Scientist: The starting design is a 68-residue minibinder: MSRITVDLEKRELIITVDPDDPEPKLSFVALGYKGGEKLSPEEREEIKRLIREHLPDFPKISRAFSGY

Its target is a bacterial MaoC family dehydratase: MTAPTSTSLVGTELPDLHPDEVTRATLALFAGASGDHNPIHIDTDAARAAGFDDVLAHGMLSMAFLGRLVTSWVPLGAVRSLKARFSAMTPVHARPHCTGRVTAVEQGADGELLARIALAVRLADGTLTVRGEAVVAADSLPTT

In silico complex, binder last:
Amino acid sequence: MTAPTSTSLVGTELPDLHPDEVTRATLALFAGASGDHNPIHIDTDAARAAGFDDVLAHGMLSMAFLGRLVTSWVPLGAVRSLKARFSAMTPVHARPHCTGRVTAVEQGADGELLARIALAVRLADGTLTVRGEAVVAADSLPTT
Amino acid sequence: MSRITVDLEKRELIITVDPDDPEPKLSFVALGYKGGEKLSPEEREEIKRLIREHLPDFPKISRAFSGY
Repeated sequence: MTAPTSTSLVGTELPDLHPDEVTRATLALFAGASGDHNPIHIDTDAARAAGFDDVLAHGMLSMAFLGRLVTSWVPLGAVRSLKARFSAMTPVHARPHCTGRVTAVEQGADGELLARIALAVRLADGTLTVRGEAVVAADSLPTT
Repeated sequence: MSRITVDLEKRELIITVDPDDPEPKLSFVALGYKGGEKLSPEEREEIKRLIREHLPDFPKISRAFSGY
């Protein structure tokens, strides 16, 4: 099996991730695992007192989904950076859709060939909740 | 050394990974890789340990993005 050239990688849409529905149980478990116990993620009364309709996901849960997305394509040791810019809230019961597209392949400072991947997390209604970017070792990307 | 950079005005978080310092990288990606979804009790405790040991500021960082 022949590895793709750097030119053939640009524009590749990598396999998506559809995490399970973000349930109240999901948020409770992530609060415990992460140590972020802000009650707006856990207690509906607290979220409403803060001006929200209901509990909402930690922004870092979406970061975790991007981590799962990227490591579904490449081994952990191939990841060089992961960037996220948060642009909207993820409500409870959301069904996020996580995507990635290779935008560049370039040589790093040490001569390593790197792939730059644009990442996004969207809600079912199309709302962009996270815009991100991963940089990975280009030879680690799948060949199909 | 791996780094986490936070810019609250731009609402950006950047994790830069030093390939010669894999433990903080592994801790964060392990959390992201497992993301709270379908975690066994054993996996949850291991993630807490890794965050505590390698990313002690993670809860503070997470709270900084609570509105997102």

How do they sit together?

Colleague: The predictions settle on no reliable arrangement. All structures and binding effects here are modeled estimates, untested by experiment.

Scientist: Start with binder substitutions K34E and G67Q, at positions with no defined contacts. Is the predicted effect on affinity positive, negative, or null?

Colleague: Negative. This variant also lacks a reliable pose, so contacts can't explain the decline. The starting design stays.

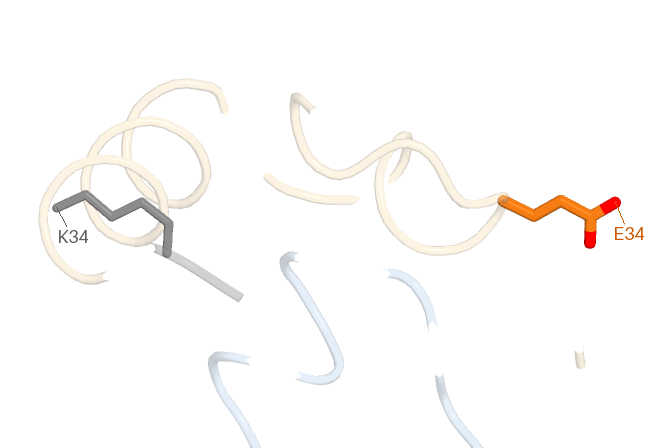
K34E, with the old binder overlaid on the new pose: old side chain gray, new orange, and no target residue (blue in close-ups) near enough to draw. Throughout, dashed lines are the polar contacts of just the one model drawn; the text counts only contacts that most of the models share.

Scientist: Is K34V with G35V, again with no defined contacts beforehand, a predicted upgrade for binding?

Colleague: Yes, and it becomes the current lead. Binder V34 rests on target A33, while binder V35 meets target T26, L29, F30, L61 and F65. The valines probably anchor the end of the first helix on this largely nonpolar patch, though their contributions can't be separated.

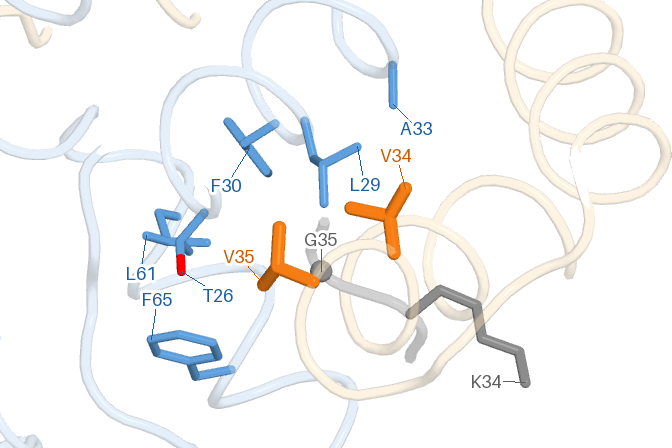
K34V and G35V near target T26, L29, F30 and A33, with the old binder overlaid on the new pose.

Scientist: Binder I15 touches target M63 and pairs backbones with target L82; binder S66 hydrogen-bonds to target N38. Rate I15L with S66Y: helps, hurts, or neutral?

Colleague: It's predicted to hurt badly, leaving no dependable pose. Leucine favors strands less than isoleucine does, and tyrosine may be too large for serine's polar site.

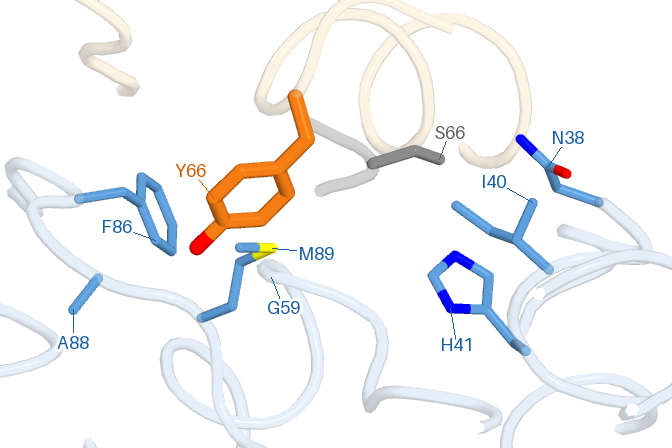
S66Y, overlaid on the earlier pose, near target N38, I40, H41 and F86.

Scientist: Binder E12 forms a salt bridge with target K83, and binder F58 lies against target F30, S34 and M60. Which way do E12K and F58Y move predicted affinity?

Colleague: Down, and the placement becomes uncertain. Lysine could repel target K83, while tyrosine may bury a hydroxyl without a partner.

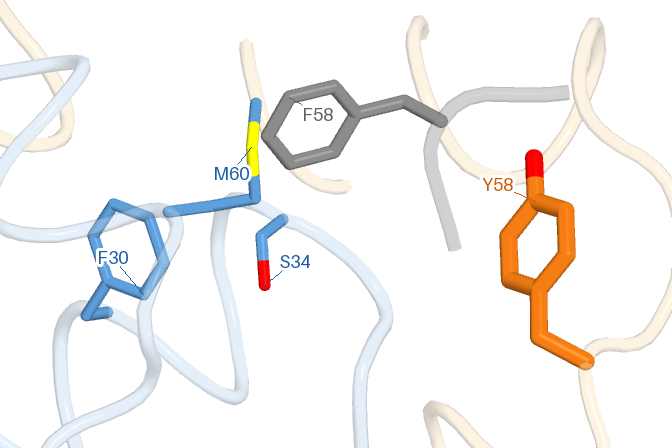
F58Y, overlaid on the earlier pose, beside target F30, S34 and M60.

Scientist: E12D shortens that same bridging residue, and G32D replaces a glycine that grazes target A64 and R68. Is the pair an upgrade?

Colleague: No, a large predicted downgrade, with no settled pose. The shorter acid might reach target K83 less easily, or position 32 may be too confined for a carboxylate.

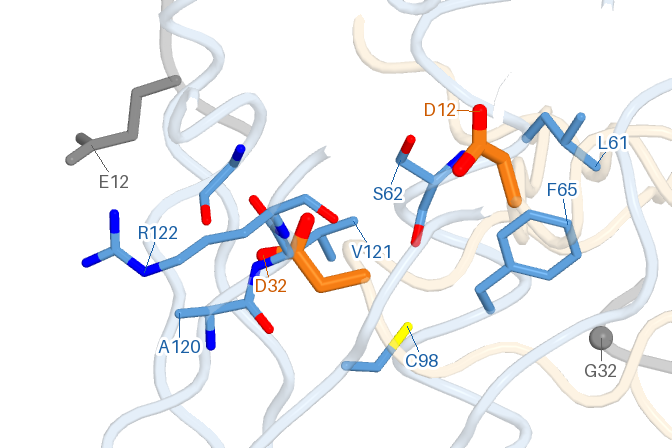
E12D and G32D, overlaid on the earlier pose, with target residues including L61, S62 and F65.

Scientist: Binder R11 and L13 pair backbones with target F86 and A84, respectively, and the leucine contacts target M60 and M63. How do R11W and L13W rate?

Colleague: They hurt predicted binding severely, and the binder has no reliable placement. Two bulky rings plausibly obstruct the close approach that strand pairing needs.

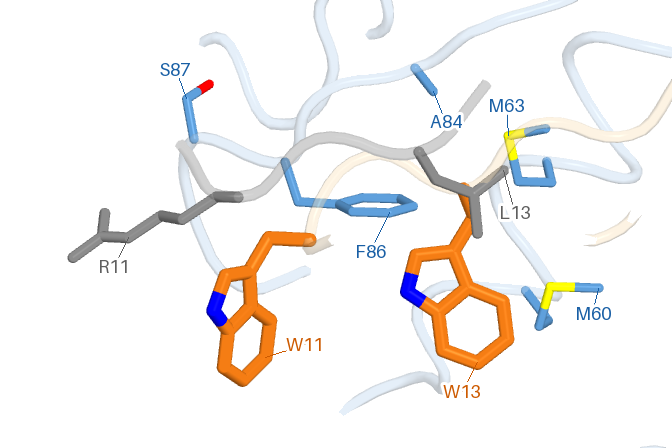
R11W and L13W with target M60, M63, A84 and F86.

Scientist: Binder I14 touches target K83, and binder K25 touches target L76. Is the computed effect of I14T with K25F positive, negative, or null?

Colleague: Strongly positive, so both join the current lead. Binder T14 keeps the same partner, while binder F25 reaches target L76, V79 and L82. Filling that hydrophobic patch is the likely benefit, although neither substitution is isolated. The gain comes even though binder E12 loses its salt bridge and binder K48 leaves target G32.

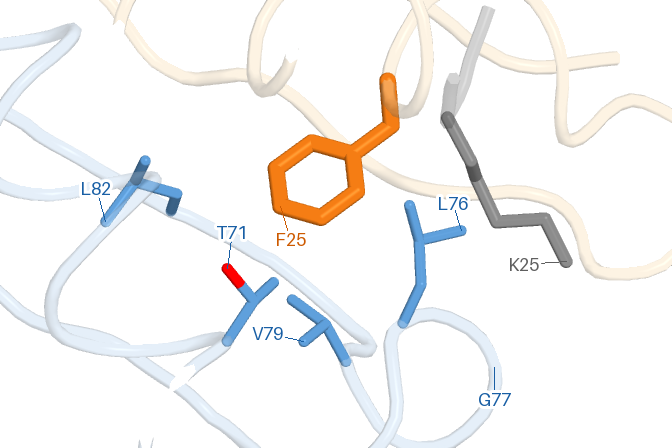
K25F with target T71, L76, V79 and L82.

Scientist: Is L13I with S62V an upgrade? Binder L13 sits on target M60 and M63; binder S62 touches target M60 and hydrogen-bonds to target D36.

Colleague: No, it's a predicted downgrade. Binder I13 adds contact with target F86, but valine can't supply serine's hydrogen bond, and binder R63 also loses its backbone bond to target D36. Those losses may outweigh the new contacts.

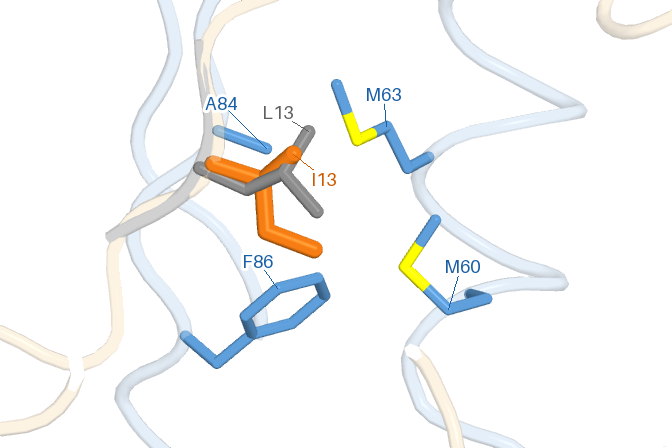
L13I with target M60, M63, A84 and F86.

Scientist: Binder E12 now just leans on target K83, and binder P59 on target G35. Does E12D with P59F help, hurt, or do neither?

Colleague: It hurts predicted binding, although binder D12 forms salt bridges with target K83 and R85, and binder F59 still meets target G35. The contacts don't explain it; perhaps proline helps shape the third helix.

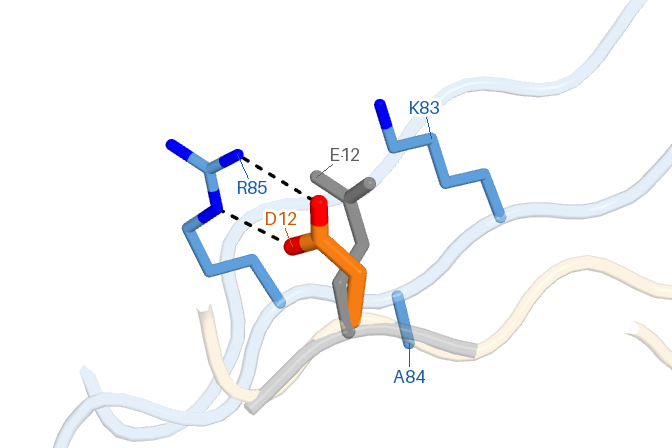
E12D beside target K83, A84 and R85.

Scientist: What is the effect of E12P with F25W? The glutamate contacts target K83, and the phenylalanine covers target L76, V79 and L82.

Colleague: Strongly negative for predicted affinity. Binder W25 adds contact with target T71 and a hydrogen bond to the backbone of target L76, but binder R11 loses its backbone pairing with target F86. Proline touches more of the target strand yet probably distorts its own. Tryptophan's bulk could also contribute.

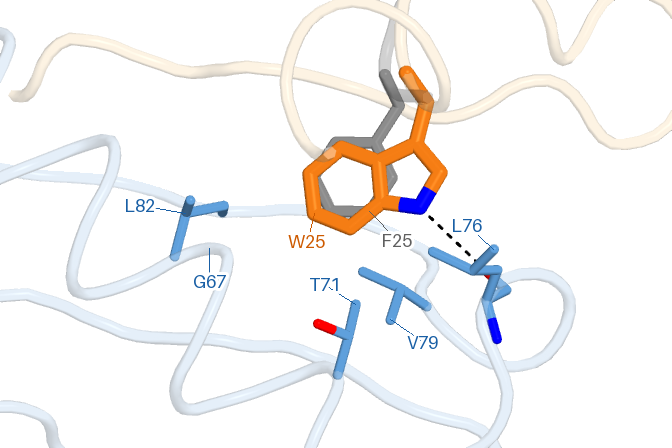
F25W with target T71, L76, V79 and L82.

Scientist: Binder G32 hydrogen-bonds through its backbone to target R68, and binder G67 only brushes target I40 and M89. Do G32S and G67P improve on the current lead?

Colleague: Yes, they're a predicted upgrade, and both carry forward. Binder S32 keeps the backbone bond, adds another hydrogen bond to target R68, and nestles against target A64 and F65. Binder P67 meets target F52 and M89. Serine seems to suit a tight site with a polar rim, while proline may steady the tail; either could drive the gain.

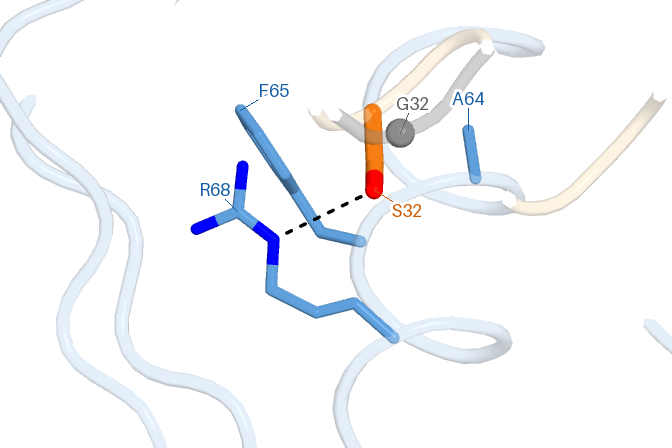
G32S beside target A64, F65 and R68.

Scientist: Binder Y33 lies against target R68, and binder V35 now contacts only target T26. How would you rate Y33W with V35D?

Colleague: About neutral for predicted binding, so the current lead stays. Tryptophan preserves the arginine contact, and aspartate hydrogen-bonds to target T26. Both sites may be tolerant, or the effects may cancel.

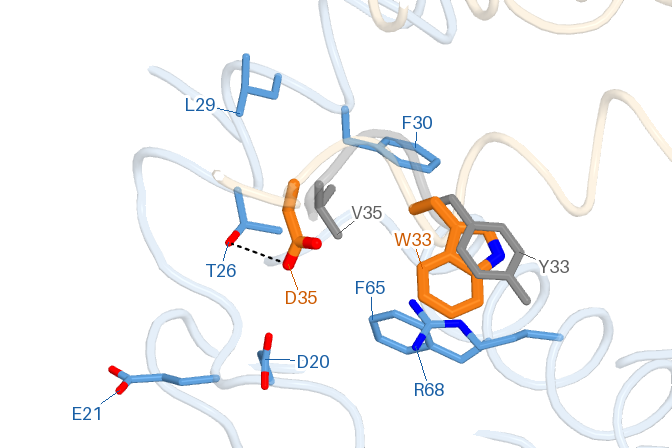
Y33W and V35D with target T26, L29, F30 and R68.

Scientist: Take L13I with P59L, where the original leucine contacts target M60 and M63, and the proline target G35. Positive, negative, or null?

Colleague: Strongly negative in the predictions. Binder I13 trades target M60 for F86, binder L59 still touches target G35, and contacts with target L29 and F30 drop away elsewhere. Both positions feature in earlier setbacks, suggesting that their original shapes matter, but neither changes alone.

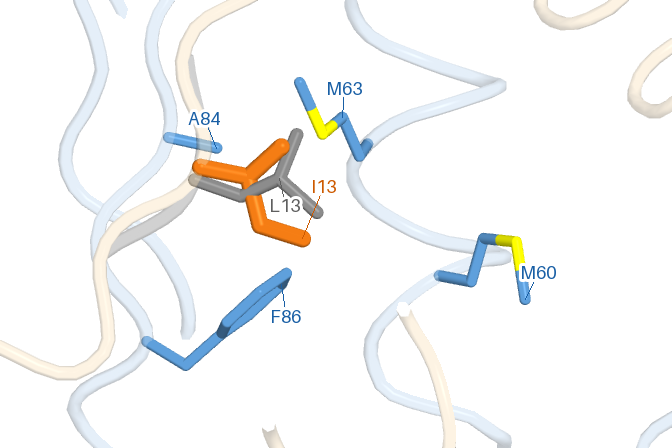
L13I among target M60, M63, A84 and F86.

Scientist: Binder S32 bonds twice to target R68, while binder Y68 lies on target F86, A88 and M89 and bonds to the backbone of target G59. Is S32V with Y68W an upgrade?

Colleague: No, modeled binding weakens. Tryptophan keeps tyrosine's contacts and adds target S87, but valine loses both hydrogen bonds to target R68, which looks the likelier cost.

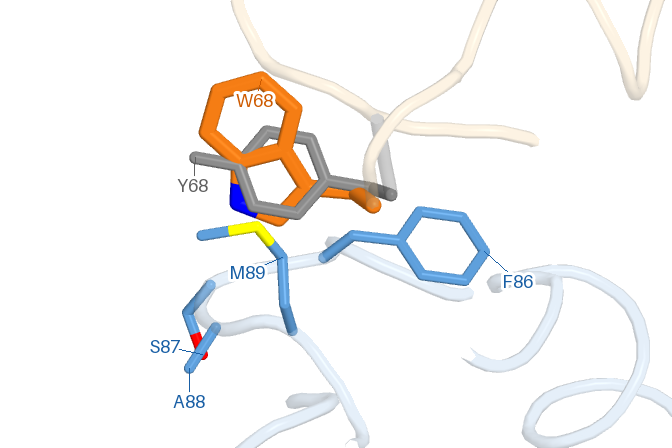
Y68W with target F86, S87, A88 and M89.

Scientist: Rate S32I with V34K. They replace that same hydrogen-bonding serine and a valine resting on target F30 and A33.

Colleague: They hurt predicted binding greatly. Binder I32 loses the hydrogen bonds and its contact with target F65, binder K34 finds no stable partner, and binder V35 leaves target T26. This end of the helix probably loses both polar and hydrophobic anchoring.

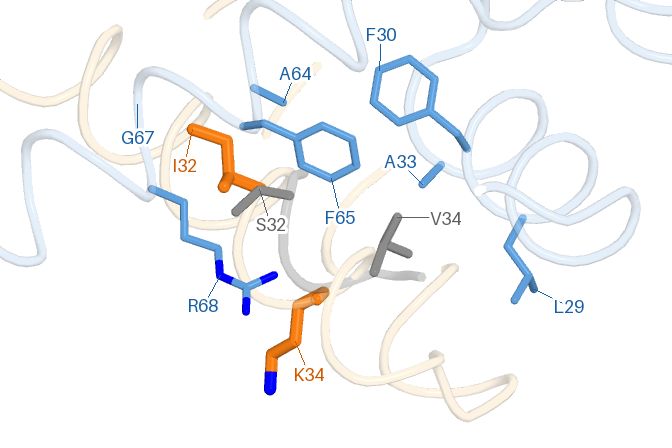
S32I and V34K with target F30, A33, A64, F65 and R68.

Scientist: Binder L31 contacts target F30, A33 and S34, and binder Y33 contacts target R68. What do L31Y and Y33E do to expected affinity?

Colleague: They lower it sharply. Binder Y31 keeps the same neighbors and binder E33 gains a salt bridge to target R68, but binder S32 loses all contact with that arginine. The glutamate may draw it away, or the larger ring may displace the helix.

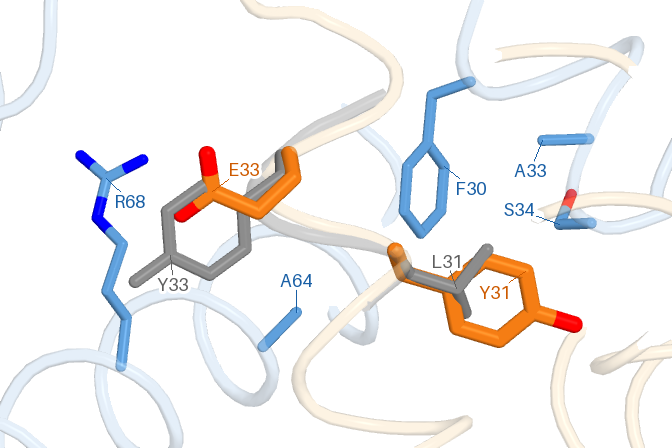
L31Y and Y33E with target F30, A33, S34 and R68.

Scientist: Which design is best overall?

Colleague: The one carrying I14T, K25F, G32S, K34V, G35V and G67P. It has a confidently modeled interface and is predicted to bind far better than the start: MSRITVDLEKRELTITVDPDDPEPFLSFVALSYVVGEKLSPEEREEIKRLIREHLPDFPKISRAFSPY

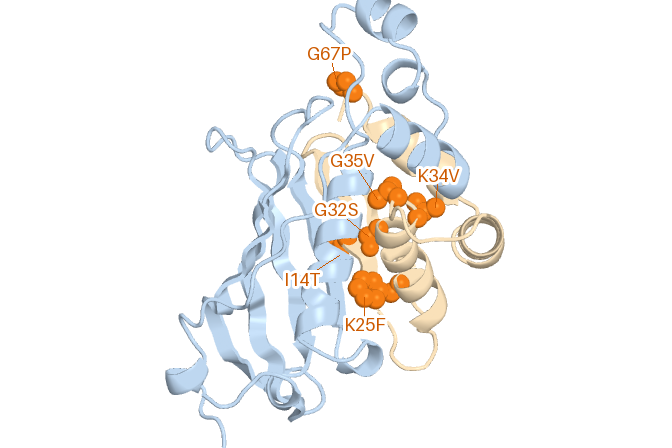
The final complex, with the target pale blue, the binder pale orange, and side chains that differ from the start as orange spheres.

Scientist: So what does this target want from a binder?

Colleague: The predictions favor a strand whose positions 11, 13, 15 and 17 pair backbones with target F86, A84, L82 and R80, with binder L13 and I15 against target M63. On the binder's first helix, they favor phenylalanine at 25 for the patch around target L76, a small hydrogen-bonding serine at 32 and an aromatic at 33 for target R68, and aliphatic residues at 31 and 34 for target F30 and A33. Position 35 seems more permissive.

Toward the binder's tail, they favor keeping F58 and P59, serines at 62 and 66 for target D36 and N38, and binder P67 and Y68 against target M89.

Because the substitutions come in pairs, individual preferences remain inferences. Still, the predictions argue against proline or bulky rings in the pairing strand, residues larger than serine at 32, charge at 34, and sacrificing established hydrogen bonds for extra packing or a salt bridge.